Interviewer: A tryptophan at the very start of the chain marks this site on Mod(Mdg4)-h53.6, from the Culex pipiens complex. The binder is an antibody Fv, numbered sequentially along each chain.

The target is: MWYERELQFIENRRGGFSLKYRGYLFTTERRYNNTVNWVCNKNSNSKLRCPARCVTQGNRMIKFGKRRHNHGAVYGVVAKLPVEK

The starting design is: VH: DVQLQESGPSLVKPSQTLSLTCSVTGDSIIHKAWSWIRKFPGNRLEYMGYVIFRPFKHYNPSLKSRISITRDTSKNQYYLDLNSVTTEDTATYYCANNDNTYWGQGTLVTVSA VL: DIVLTQSPATLSVTPGNSVSLSCRASQSVGDFLHWYQQKSHESPRLLIKAASFRNSGIPSRFSGSGSGTDFTLSINSVETEDFGMYFCQQSFKDHQTFGGGTKLEIK

Predicted complex (target, then binder):
């Protein structure tokens, strides 16, 4: 399901891109003509491997993947955190 | 509050480039999309496009070879350049924020010899 | 292009009466249809976002309904300050489009 939201886009210093949404950061996973697939920036963290993903279309449309973040946001409510060893 | 104000020439000759500035106060332009929209005589509105940064921008396909939307984040301004204008480009030009909740007052640009 | 067709083109109404304005899309836009008012010599004013949500500061006499292809803006008990142009706009695609407008005028 698509939602229309205020989205913030960050150009990283070497030409990569980040999406900031609701206290979470996402990095580009794949870009298409008018859509971008994003993955949580904590996906590359070897202990967290956060599986949260989303897709944006243009500058205001976002669709969330089925998997939730496994860590807290800066100002968000943490729904569930896995216990890791 | 967010305020937007258009500035630029009110008269442009055919074949020249129409160049407008939108000055934004009360919000930063750096991480959000900002738009240009125009209204023709006869009350027809046309969405022209938006810019964040390369490659996150969009131009109306009917204008894509003629339009450029750019920005200067240090001045908190963004710009419209429309090349090779004709009398059909006579319109009131508006700048607007991401979700069109804030609009500039509009500037009429007339294209005539 | 997604074409938005507004009807009627002109609607004459006596203040105090209620009206409905129609916007029909050439293909589904989900709920991503917005309504604007523009009075003479003013900038457009966002009234209704996402088909049915009033923008901040918009009087409750304005309401929106519909989804997909058929959308309605309703104004209960029209007031004299409501006369002007009304436009619908879709944001489902980056190639955003506006309807041709409905002029609401005093009868």

Designer: Every structure and outcome here is computed, and none is measured. Each step modifies the template, meaning the best design so far.

Interviewer: What does light-chain F32->N do?

Designer: The modelled interaction gets much weaker. The phenylalanine lies against target W2, Y3, E4 and M61, and with asparagine no reliable binding arrangement emerges. A small amide probably cannot cover that largely hydrophobic patch, so the starting design remains the template.

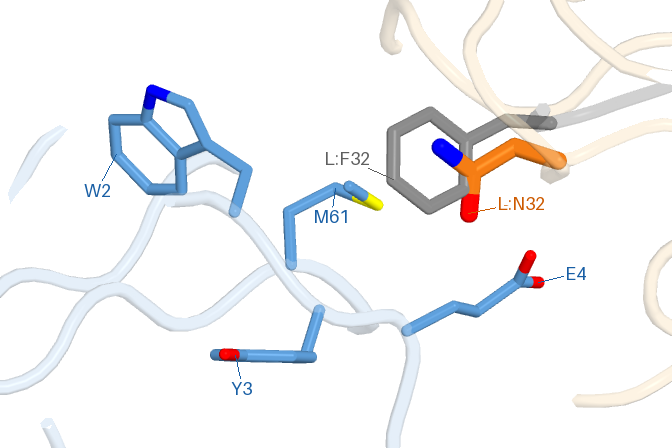
Light-chain F32->N is shown with the old side chain gray, the new one orange, and target W2, Y3, E4 and M61 blue. In every panel, a dashed line is a polar contact in that particular model; the discussion ignores those that don't recur across predictions.

Interviewer: How about heavy-chain H31->T, P55->Y and D99->L with light-chain H95->N?

Designer: This design is predicted to bind far more tightly and becomes the template. Heavy-chain T31 keeps the backbone hydrogen bond to target F9 and adds a bond to Q8. Heavy-chain Y55 trades proline's contact with target F17 for a backbone bond to R31. Heavy-chain L99 rests against target R5, E6 and R60, where aspartate only grazed R60, and removing a negative charge near E6 may help. Light-chain position 95 makes no lasting contact either way. No single replacement can take the credit.

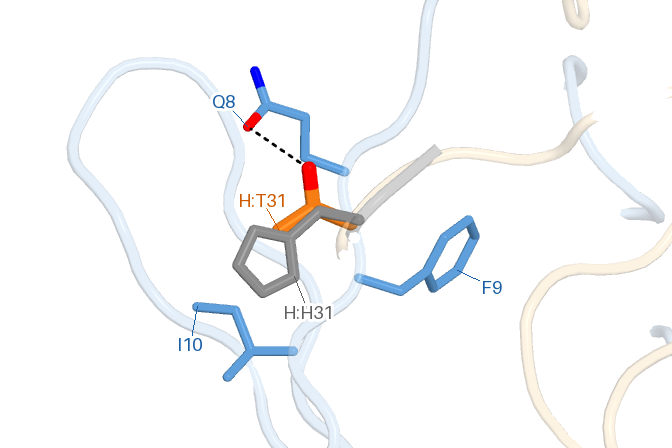
Heavy-chain H31->T is shown beside target Q8, F9 and I10.

Interviewer: And heavy-chain F56->T with light-chain D94->T?

Designer: The pair is predicted to destabilize the complex and is dropped. Heavy-chain F56 touches target F9, F17, N34 and V36, whereas threonine hardly reaches F17. Light-chain T94 bonds to the target backbone at N34 and G58, apparently too little to offset the missing ring.

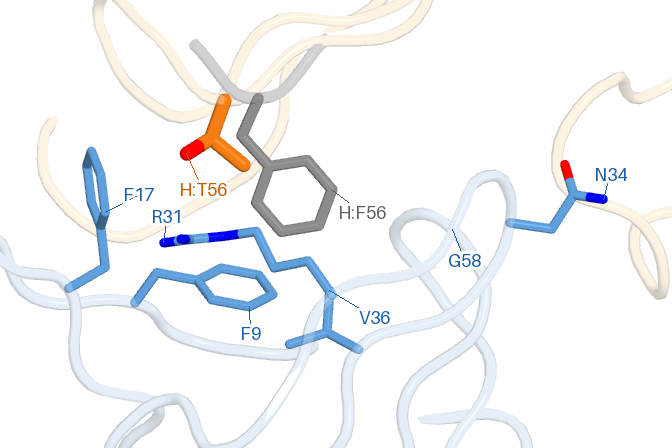
Heavy-chain F56->T appears with target F9, F17, N34 and V36.

Interviewer: What comes of heavy-chain T31->F, I52->L, F56->N and L99->S?

Designer: Predicted binding is much weaker, so the template stays. The old residues together touch target R5, E6, Q8, F9, F17, N34, V36, N59 and R60. The variant has no dependable placement, so the damage cannot be traced to any one replacement.

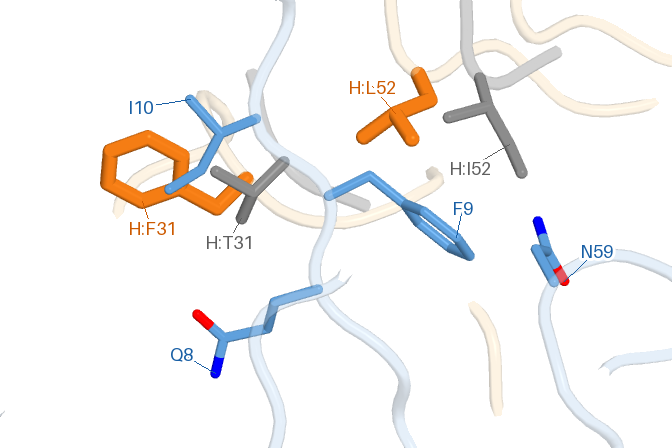
Heavy-chain T31->F and I52->L appear with target Q8, F9, I10 and N59.

Interviewer: What about heavy-chain F56->Q alone?

Designer: It is predicted to destabilize the complex greatly, and phenylalanine stays. Glutamine only brushes target F9 and G58, giving up the ring's fit against F9, F17, N34 and V36. This step isolates the position and suggests that the patch needs a broad nonpolar face.

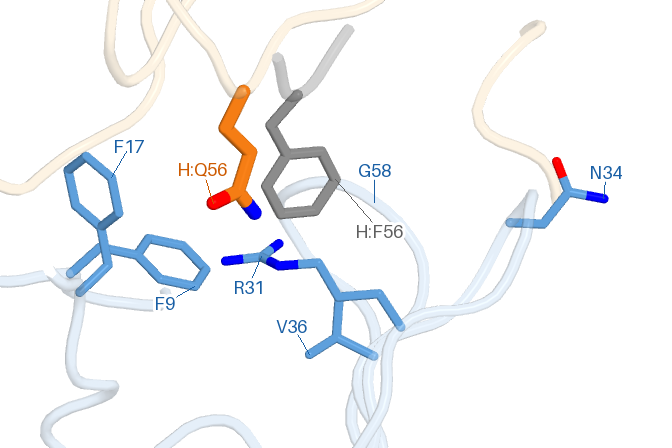
Heavy-chain F56->Q is drawn among target F9, F17, V36 and G58.

Interviewer: And heavy-chain T31->I?

Designer: The modelled interaction gets weaker, so the template keeps threonine. Isoleucine preserves the backbone bond to target F9 and still touches Q8, but loses the hydrogen bond to it. A polar group seems useful beside this strand.

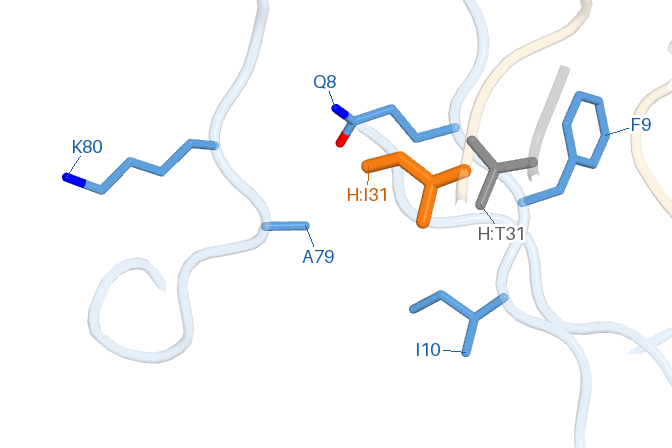
Heavy-chain T31->I is shown near target Q8, F9 and I10.

Interviewer: How does light-chain D94->Q fare?

Designer: It is predicted to stabilize the complex and is carried forward. Aspartate bonds only to target N34. Glutamine keeps that bond, adds one to the backbone of N33 and leans on G58. Its extra length and ability to donate hydrogen bonds probably suit these target loops.

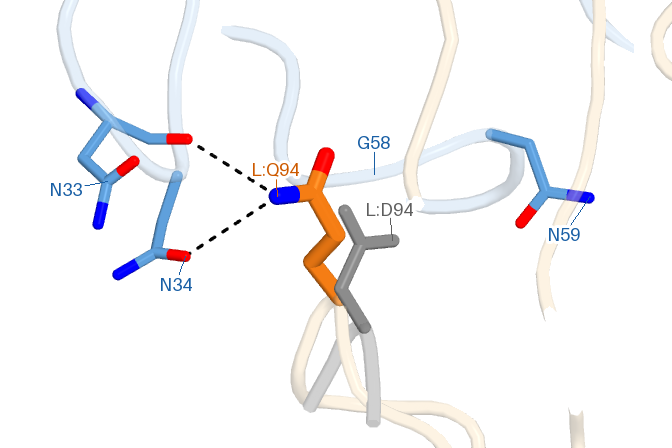
Light-chain D94->Q appears with target N33, N34, G58 and N59.

Interviewer: What about heavy-chain K32->R, Y50->W and L99->F with light-chain S91->Q?

Designer: That design is predicted to bind far more weakly and is discarded. The template's residues form a salt bridge with target E6, a hydrogen bond to E4 and contacts along G58, N59 and R60. The variant finds no convincing fit. Every replacement is larger, so crowding is plausible, though unproven.

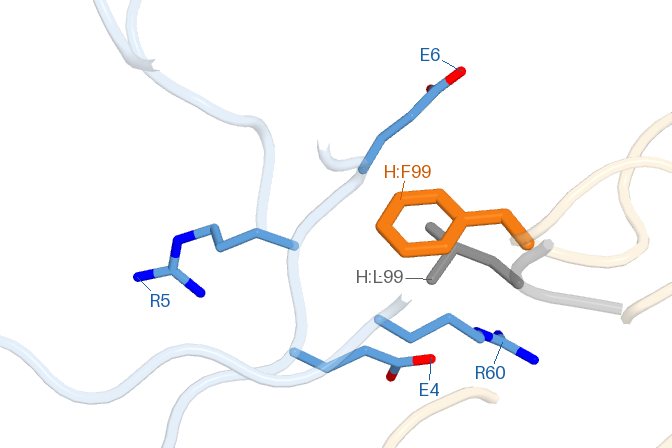
Heavy-chain L99->F is drawn with target E4, R5, E6 and R60.

Interviewer: And heavy-chain N98->S?

Designer: The modelled interaction gets stronger, and serine joins the template. It gives up asparagine's contact with target E6, keeps the backbone bond to N59 and adds one to R60, although that bond comes and goes in later models. A smaller side chain may let the loop settle better.

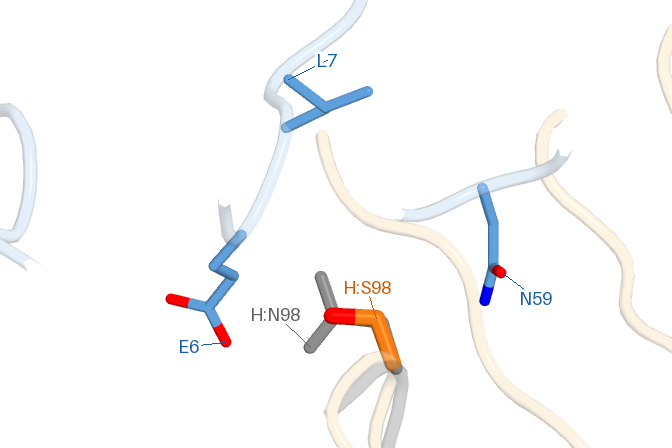
Heavy-chain N98->S is shown beside target E6, L7 and N59.

Interviewer: What happens with heavy-chain I30->K and T31->Q?

Designer: The design is predicted to bind more tightly, and both are kept. Heavy-chain position 30 only skims target F9 before and after. Heavy-chain Q31 retains the backbone bond to target F9, now also rests against it, and bonds to target K20 instead of Q8. The contacts point toward glutamine, but this step does not separate the two.

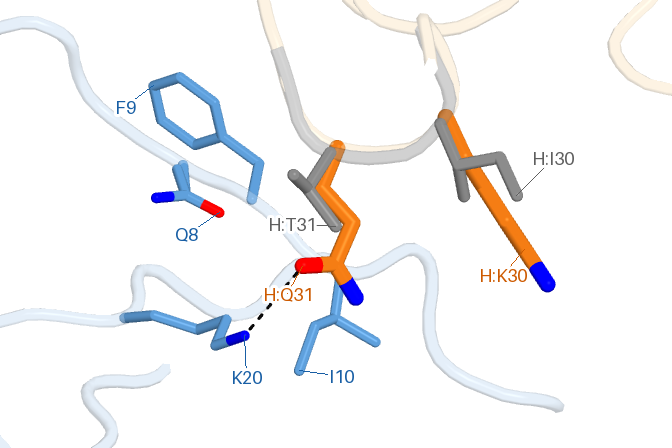
Heavy-chain T31->Q and I30->K appear with target Q8, F9, I10 and K20.

Interviewer: How about heavy-chain Y50->K and Y55->H?

Designer: Together they are predicted to destabilize the complex severely, and neither is kept. Lysine bonds to target N59 but loses tyrosine's contact with G58, while histidine loses the backbone bond to target R31. Heavy-chain F56 also slips off target V36 and W38, so the disturbance seems to spread.

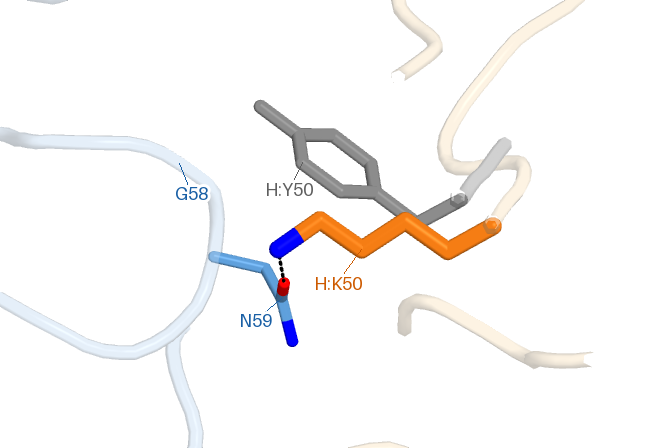
Heavy-chain Y50->K is shown beside target G58 and N59.

Interviewer: And heavy-chain K32->N?

Designer: Predicted binding weakens, so lysine stays. It lies along target E6 and Q8 and forms a salt bridge with E6. Asparagine offers only a hydrogen bond to that glutamate, suggesting that charge and reach matter here.

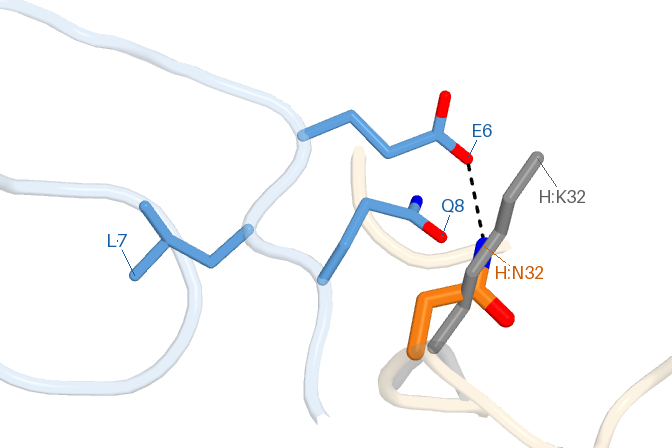
Heavy-chain K32->N is drawn with target E6, L7 and Q8.

Interviewer: What do heavy-chain Y50->F and N100->G do?

Designer: They make the modelled interaction weaker, leaving the template unchanged. Phenylalanine covers target G58 and N59 as tyrosine does, but glycine loses asparagine's hydrogen bond to target R60. That loss is a plausible cause, though the missing hydroxyl could contribute.

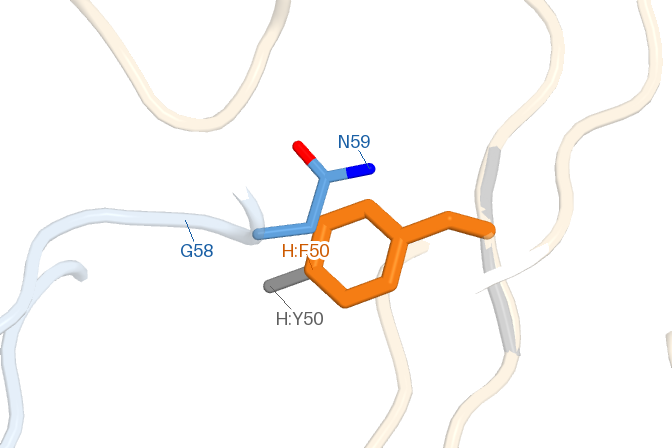
Heavy-chain Y50->F appears with target G58 and N59.

Interviewer: And heavy-chain Y50->L with light-chain H34->D, S91->W and K93->Y?

Designer: This combination is predicted to bind much more weakly and is set aside. The binder shifts, and light-chain positions 34 and 91 lose their hydrogen bonds to target E4. Leucine scarcely reaches target N59, and heavy-chain F56 leaves target F9 and V36. New contacts do not compensate, including aspartate's salt bridge to target R60, tryptophan against target Q57 and M61, and tyrosine against target N33.

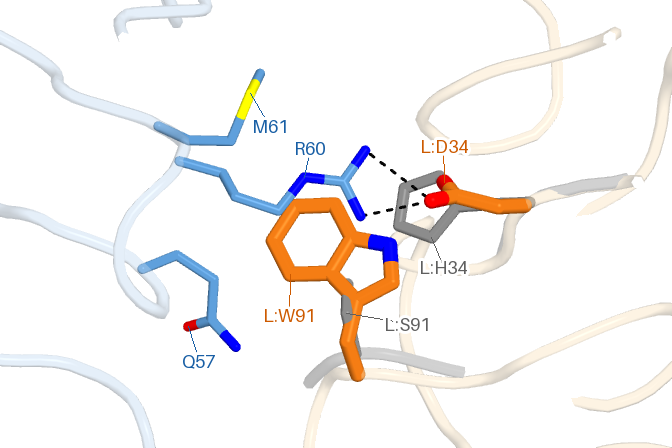
Light-chain S91->W and H34->D appear with target Q57, R60 and M61, the old binder laid onto the new pose.

Interviewer: What about light-chain F92->I and Q96->W?

Designer: They are predicted to destabilize the complex, so the template stands. Isoleucine keeps the backbone bond to target Q57 but loses the ring's contact with W2. Tryptophan presses against target N59 and R60 without glutamine's hydrogen bonds. Either loss could matter.

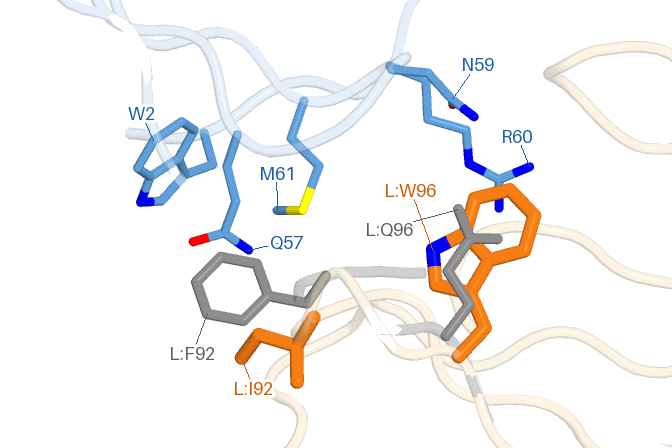
Light-chain F92->I and Q96->W are shown with target W2, Q57, N59 and R60.

Interviewer: Which design is best overall?

Designer: The one carrying heavy-chain I30->K, H31->Q, P55->Y, N98->S and D99->L with light-chain D94->Q and H95->N. It is predicted to bind far more tightly than the start, with a confidently modelled interface.

Its sequence is: VH: DVQLQESGPSLVKPSQTLSLTCSVTGDSIKQKAWSWIRKFPGNRLEYMGYVIFRYFKHYNPSLKSRISITRDTSKNQYYLDLNSVTTEDTATYYCANSLNTYWGQGTLVTVSA VL: DIVLTQSPATLSVTPGNSVSLSCRASQSVGDFLHWYQQKSHESPRLLIKAASFRNSGIPSRFSGSGSGTDFTLSINSVETEDFGMYFCQQSFKQNQTFGGGTKLEIK

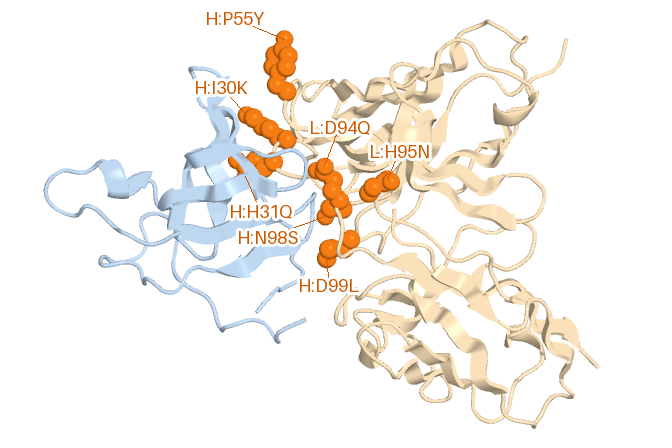
The whole final complex shows the target pale blue, the binder pale orange, and side chains that differ from the start as orange spheres.

Interviewer: So what does this target want from a binder?

Designer: The predictions favor aromatic rings on two hydrophobic patches: light-chain F32 on target W2, Y3 and M61, and heavy-chain F56 on target F9, F17, V36 and W38. They also favor heavy-chain K32 opposite target E6, a polar residue at heavy-chain 31, a small serine at heavy-chain 98, and light-chain Q94 reaching target N33 and N34.

With less certainty, since these positions change only in groups, they favor heavy-chain Y50 and L99 for packing, and hydrogen bonds to target E4, N59 and R60 shared among heavy-chain N100 and light-chain H34, S91 and Q96. They disfavor polar replacements for the two anchoring rings, losing the salt bridge to target E6, and swapping those hydrogen-bonding residues for bulky aromatics.